# Mutating a minibinder against a CBS domain-containing protein

The target, a CBS domain-containing protein from Bacillales: MAVIEEVMTRSVETCSPSSSVIEVAKKMKELDVGVMPLEEGNQLVGLVTDRDIVINGLAEKETGDFKARDVMTKDPECVHPDTDINEAFNLMSEKQIRRLPVVDQNNQLAGIVSIGDLAVKLNENRESGDALDQISRPAKPEK

The starting binder, 91 residues long: SSASSASRRAIMRRAARMMLRALDAPDDDIADAIDEEEFEAFLSWLEENYGGEFSKADLREELERAKASKSPDAFLYILFRPLLFILNRNN

Structure prediction before any mutation:
């Protein structure tokens, strides 16, 4: 049984929920990531994606004084390092989530996983062949 | 006031559409998702209305860098900065 800890990305940069959205977008650009976890008091409090910024920020706000907390997903779906990767994959597929924060028993961020990382690992654990048409085996690691 | 507000809202919606198209593009097709004529029109609007704050040449250079990097988030950042400025200058 493969678990999330085996596939998660460990060294994850975060922002404060009080960070400006431009600061978050700048970090996304610099780190080449489409997701930014938000921490406050060493606790995960939310998740911001590049789409959240466009849809919840620019498309909806009439003023430009919004912060990461104003566009974030509060109480995001999470998994734990010992979560079975099949369970995580099913959760992500059901909820149409491309990335999940991984938190420990104290709700502290341990890492992030992508649905692509899970798909690659699941394919390694069984015969060749695509179980999901929308997910292909990458030629190189996903970011 | 209404003409300026209507123009601002139209450009914001156009820019949001450009960003979403870039975000939806496959990772190696970002350059194809960017409509250069639409981006140029956006830059011309910015220069015409906020020329003291934005250099058209600098933003064009950032676009070329974003196209070379194949990063949709770099493209998002190029558009997001001036849009946020526009929203904050809502007078």
């Amino acid at each position: 049984m493969a678990v999330i800890e085996e596939v998660m990305t460990r060294s994850v940069e975060t922002c404060s929920p009080s960070s400006s959205v431009i600061e978050v977008a700048k970090k996304m650009k610099e780190l080449d990531v489409g997701v930014m976890p938000l921490e406050e008091g060493n606790q995960l409090v939310g998740l911001v994606t590049d789409r959240d910024i466009v849809i919840n920020g620019l498309a909806e706000k009439e003023t430009g004084d919004f912060k990461a907390r104003d566009v974030m997903t509060k109480d995001p779906e999470c998994v734990h390092p010992d979560t079975d990767i099949n369970e995580a994959f099913n959760l992500m597929s059901e909820k149409q989530i491309r990335r999940l924060p991984v938190v420990d028993q104290n709700n502290q961020l341990a890492g992030i996983v992508s649905i692509g990382d899970l798909a690659v690992k699941l394919n390694e654990n069984r015969e060749s062949g695509d179980a999901l048409d929308q997910i292909s085996r990458p030629a190189k690691p996903e970011k | 006031s209404s003409a300026s507000s209507a123009s601002r809202r139209a450009i914001m919606r156009r820019a949001a559409r450009m960003m979403l198209r870039a975000l939806d593009a496959p990772d190696d097709d970002i350059a194809d998702a960017i409509d250069e004529e639409e981006f140029e029109a956006f830059l011309s609007w910015l220069e015409e209305n906020y020329g003291g704050e934005f250099s058209k040449a600098d933003l064009r250079e950032e676009l070329e860098r974003a196209k070379a990097s194949k990063s949709p988030d770099a493209f998002l950042y190029i558009l997001f900065r001036p849009l946020l400025f526009i929203l904050n200058r809502n007078n």

The target's site had a hydrophobic floor (V21, I22, A25, I53, V54, L58), bordered by charged residues (K29, D32, D50, R51) and a loop from K61 to F66. Binder helix 1 laid M19, L20 and L23 against it, while helix 5 contributed D73, L76, Y77, F80, L83 and L84.

All structures and outcomes here were predicted by computation, and none was measured. Each step modified the best design so far and was compared with it.

## Step 1: A16R

Variant A16R showed a predicted loss in affinity and was dropped. In helix 1, A16 had only grazed target V54. Arginine may have been too bulky there, but the variant could not be placed reliably on the target.

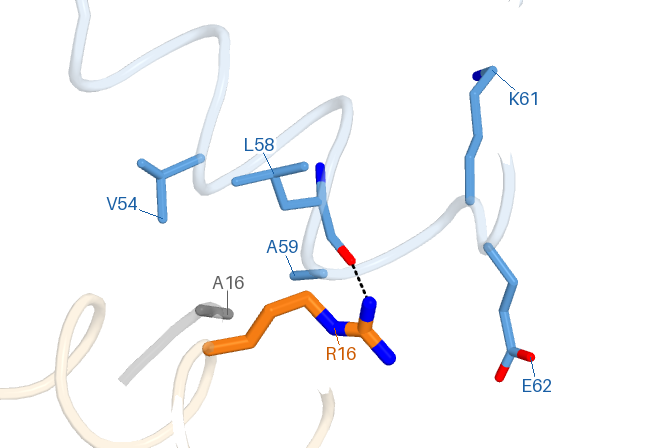
A16R near target V54, L58 and A59, with the old side chain gray, the new one orange and target residues blue. Each close-up shows one of several predicted models, with close polar atoms joined by dashes; some don't hold up in repeat predictions, and the text doesn't count them.

## Step 2: A16R+L87K

A16R+L87K weakened predicted binding and was discarded. L87, in the loop after helix 5, had rested on target T63 and G64. No dependable complex emerged, and since A16R alone had done the same, the lysine's effect remained unknown.

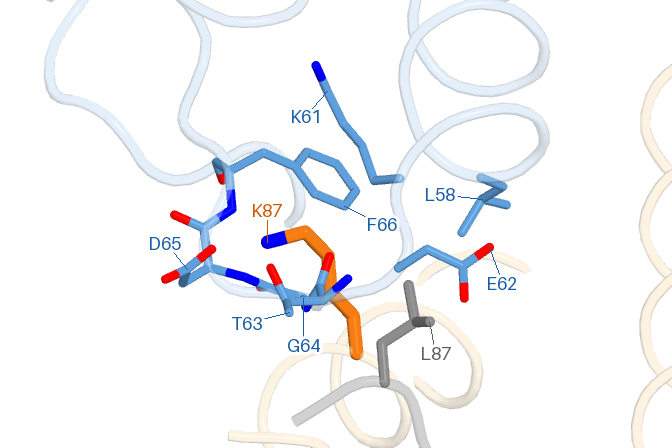
L87K, overlaid on the earlier design's pose, near target T63 and G64.

## Step 3: L83F+L87I

Carrying L83F+L87I, the binder formed a weaker modelled interaction than the starting design, which stood. L83 in helix 5 had lain against target L58. A larger ring there, or a β-branched residue at 87, may have disturbed the fit, but the variant's placement was uncertain.

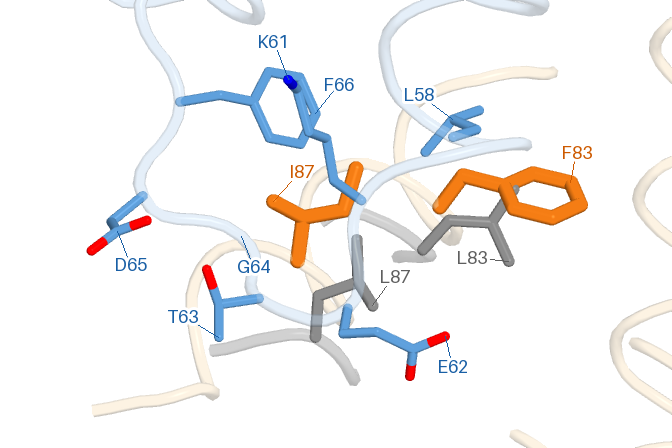
L83F+L87I, overlaid on the earlier pose, near target L58, T63 and G64.

## Step 4: D24I+L87P

Following D24I+L87P, computed binding was reduced, and neither mutation was kept. Isoleucine could not preserve the salt bridge from helix 1 to target R51, and proline would restrict the binder's loop. Without a reliable complex, neither explanation could be checked.

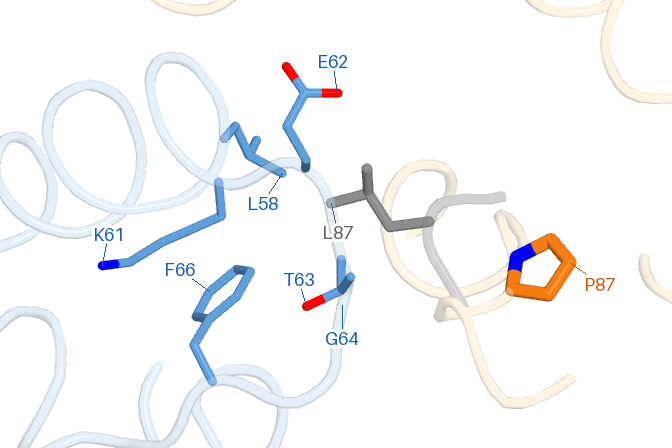
L87P, overlaid on the earlier pose, beside target T63, G64 and F66.

## Step 5: A74N+L87I

The A74N+L87I variant was predicted to bind more weakly than the best design so far and was set aside. A74 in helix 5 had just brushed target K29. Asparagine suits helices less well than alanine, but the binding geometry was unresolved and L87I may have shared the cost.

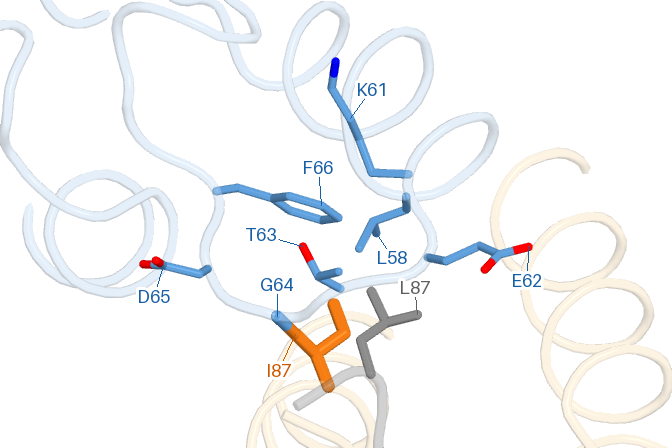
L87I beside target T63, G64 and D65.

## Step 6: L87Q+N88L

Variant L87Q+N88L lost predicted affinity and was rejected. The binder's loop residue N88 had hydrogen-bonded to the backbone of target G64 and D65. A leucine side chain cannot do so, which plausibly contributed, although no trustworthy arrangement was found.

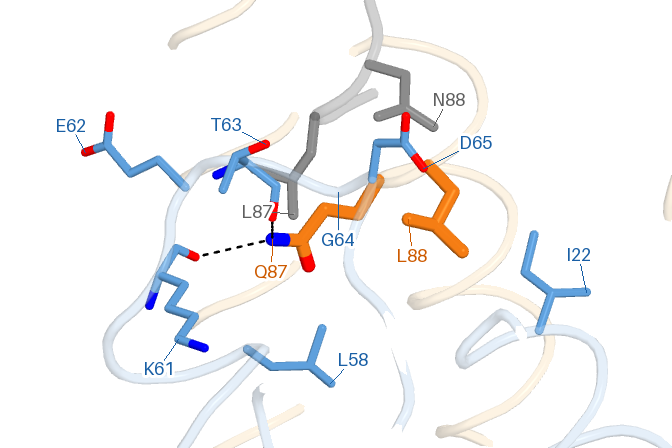
L87Q+N88L near target T63, G64 and D65.

## Step 7: L23R+D24Q

L23R+D24Q in helix 1 weakened modelled binding and was not retained. L23 had leaned on target D50 and R51, while D24 paired with R51. The new contacts were undetermined, but removing an acid and adding a base beside that arginine probably spoiled the charge match.

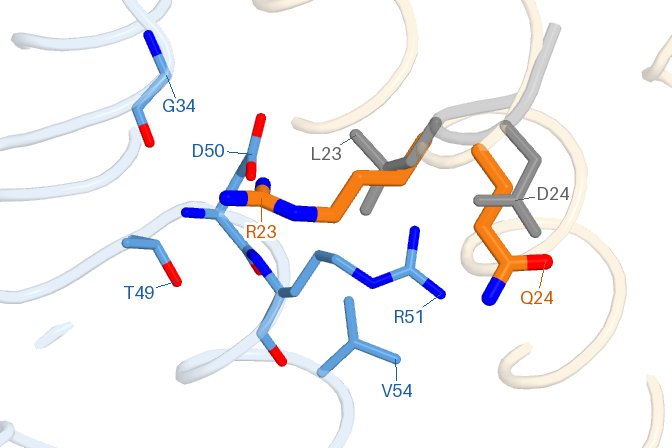
L23R+D24Q, overlaid on the earlier pose, near target D50 and R51.

## Step 8: P26G

With P26G, the predicted interaction was weaker, so the starting design remained the best. This binder loop residue had made no lasting target contact, and the variant had no well-defined placement. Contacts did not explain the loss, though glycine may have loosened the loop.

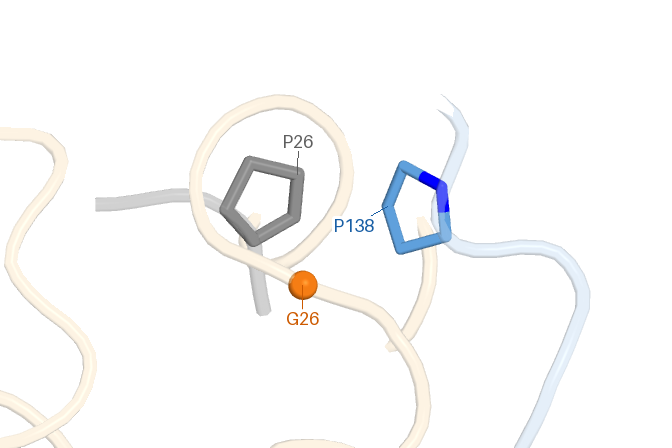
P26G with target P138.

## Step 9: S69A+D73L

Following S69A+D73L, predicted binding was greatly enhanced, and both mutations were carried forward. D73 had touched target M28 and D50 while holding its negative charge close to D32 and D50. L73 nestled against target M28, K29, D32, V33, G34 and D50, although binder S71 lost its hydrogen bond to D32.

Relief of repulsion and broader packing probably explained the gain. Position 69, in helix 4, made no persistent contact before or after, but its contribution was not isolated.

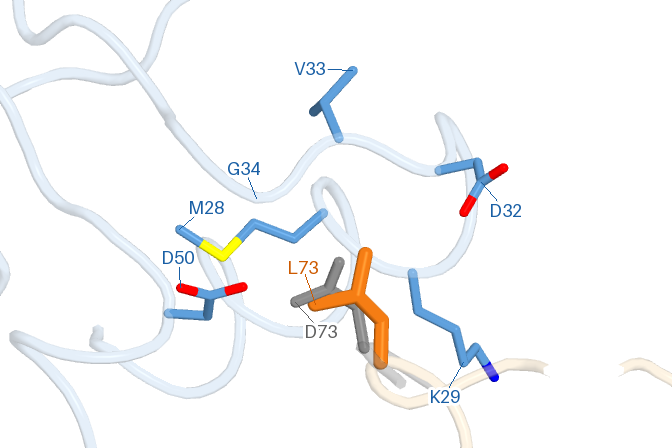
D73L among target M28, K29, D32 and D50.

## Step 10: L23K+D24E

Against the new best design, L23K+D24E was predicted to bind far more weakly and was dropped. K23 formed a salt bridge with target D50, but E24 did not maintain the one with R51. Binder L76 also lost target V54, and L84 lost V21. The new ion pair apparently could not repay these losses.

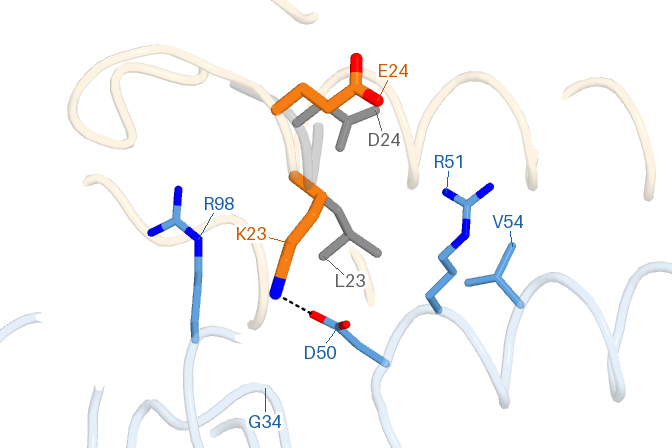
L23K+D24E near target D50, R51 and V54.

## Step 11: A16R

A16R, now on the S69A+D73L background, brought a computed loss in affinity and was again discarded. Where alanine had skimmed target V54 and A59, arginine lay against both and L58, hydrogen-bonding to the L58 backbone. Binder L84, however, lost target V21. Accommodating the long side chain may have shifted the packing elsewhere.

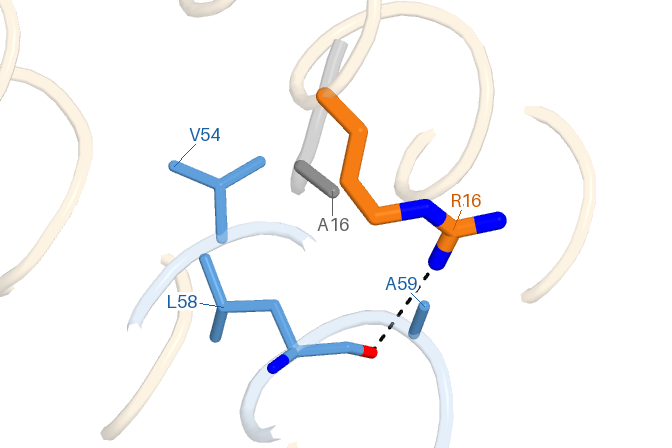
A16R beside target V54, L58 and A59.

## Step 12: L73H+L87K

L73H+L87K strengthened predicted binding, and both mutations joined the best design so far. H73 kept the leucine's packing except against target D32, and added hydrogen bonds to D50 and the V33 backbone. K87 retained target T63 and G64, reached L58, and hydrogen-bonded to the backbones of L58 and K61. Both residues offered donors that leucine lacks, so either or both could have produced the gain.

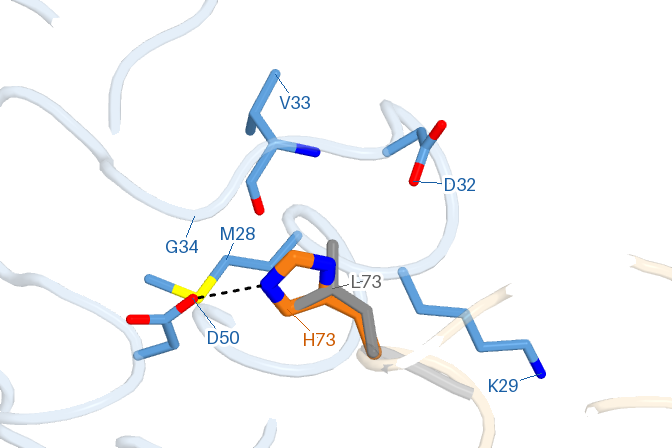
L73H among target M28, V33, G34 and D50.

## Step 13: L23A+K87F

Carrying L23A+K87F, the binder formed a far weaker modelled interaction, and the pair was rejected. A23 no longer reached target D50 or R51, while F87 gave up the lysine's hydrogen bonds and merely brushed the target loop. Binder L76 traded target V54 for D50, H73 lost K29, and N88 lost its bond to the G64 backbone. Both mutated sites appeared to lose their hold.

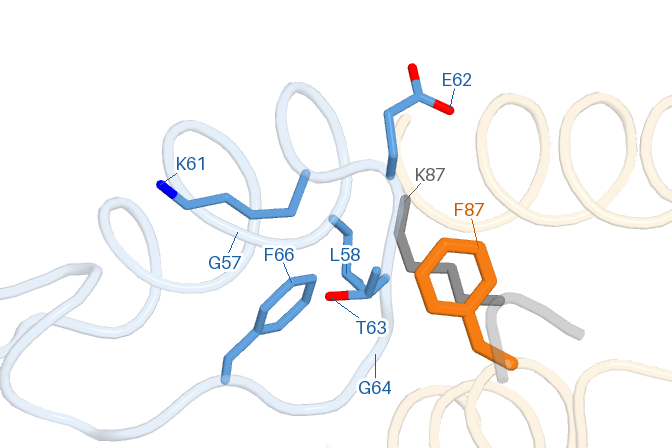
K87F near target K61, E62, G64 and F66.

## Step 14: Y77K

Following Y77K, computed binding was sharply reduced, so tyrosine stayed. From helix 5, it had covered target I22, A25, K26 and K29. The variant could not be positioned reliably, perhaps because lysine removed a broad packing surface and brought positive charge near two target lysines.

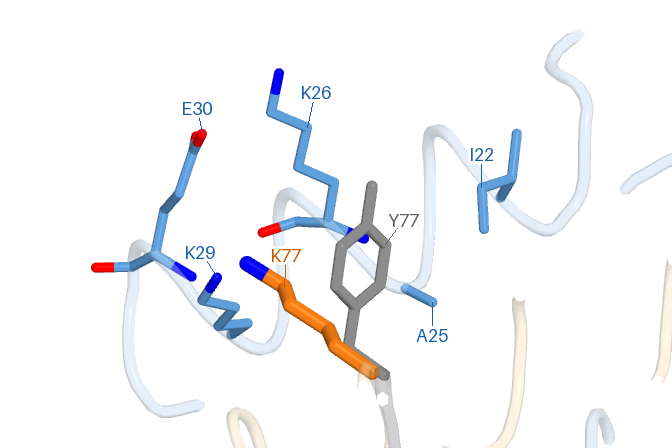
Y77K, overlaid on the earlier pose, near target I22, A25, K26 and K29.

## Step 15: M12Q+L23D

The M12Q+L23D variant was predicted to bind much more weakly than the best design so far and was set aside. Position 12 in helix 1 only grazed target L58, before and after. D23 lost the leucine's packing and put a like charge beside target D50, making it the likelier cause. Binder H73 lost target M28, K29 and G34, while S71 and H73 gained D32, and L76 gained D50.

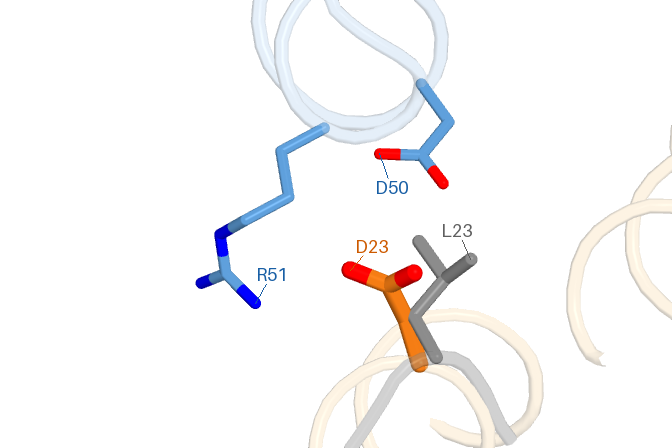
L23D beside target D50 and R51.

## Step 16: M19R+L23M

Variant M19R+L23M showed a large predicted loss in affinity and was not kept. M19 had rested on target V54 and L58, a hydrophobic surface where a charge would be costly to bury. The complex was too uncertain to confirm this, and replacing L23 may also have mattered.

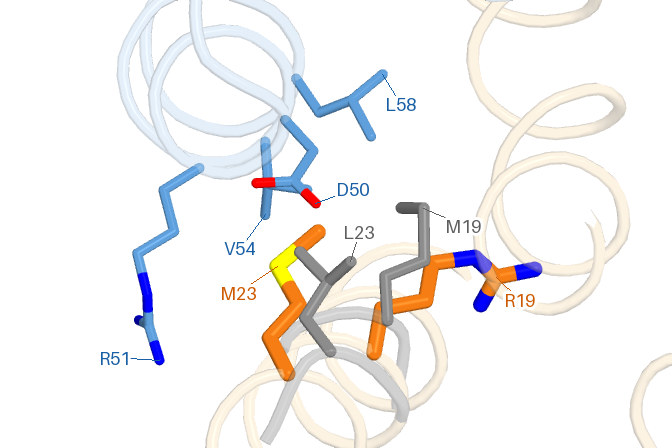
M19R+L23M near target D50, R51, V54 and L58.

## Step 17: F80L

F80L in helix 5 strengthened predicted binding and was kept. Leucine retained the ring's contacts with target V21, I22, I53 and L58 but not A25, and binder L76 lost target V54. The contacts alone did not explain the gain; a smaller aliphatic side chain may have fitted the floor more easily.

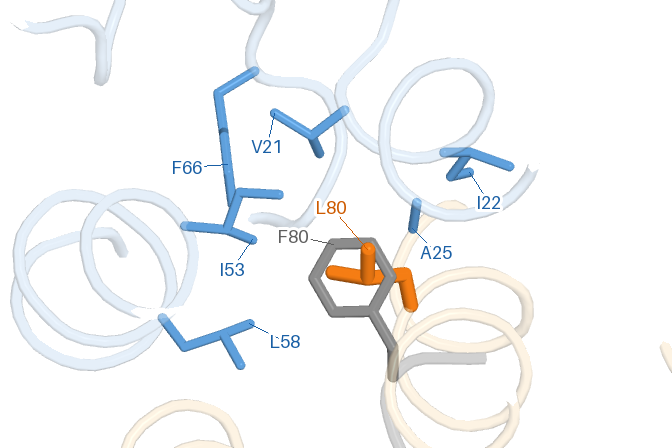
F80L among target V21, I22, A25, I53 and L58.

## The final design: S69A+D73H+F80L+L87K

The best design overall was predicted to bind far more strongly than the start, through a confidently modelled interface.

Its sequence: SSASSASRRAIMRRAARMMLRALDAPDDDIADAIDEEEFEAFLSWLEENYGGEFSKADLREELERAKAAKSPHAFLYILLRPLLFIKNRNN

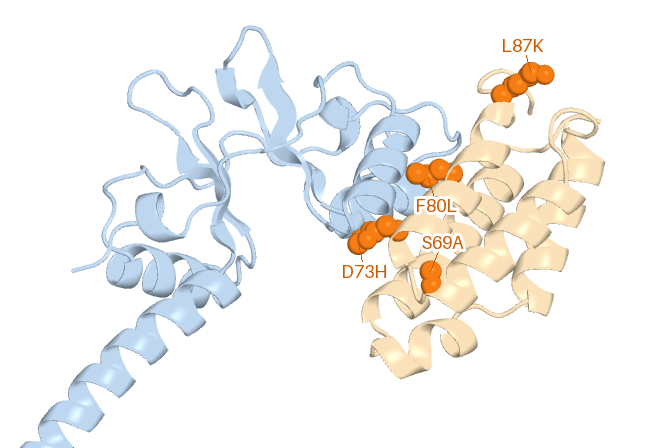
The final complex, with the target pale blue, the binder pale orange and the side chains changed from the start as orange spheres.

## What this target wants from a binder

The predictions favored nonpolar side chains over the target's floor: binder M19 and L20 on V54, with L76, L80 and L84 along helix 5. Single mutations supported leucine over phenylalanine at 80 and tyrosine over lysine at 77.

Near target D32 and D50, the favored designs replaced the binder's aspartate at 73 with leucine and then histidine, which both packed and hydrogen-bonded. They kept L23 against target D50 and R51, and D24 paired with R51. Every replacement at 23 or 24 fared worse, though none was tested alone. In the final complex, binder R8 and R9 also formed salt bridges with target E62. Lysine at 87 was less firmly supported, since it arrived with H73 and its contacts did not recur in the final model.

The predictions argued against like charges across the interface, arginine at binder position 16 despite its added contacts, and glycine in place of P26, even though that proline had no steady contact with the target.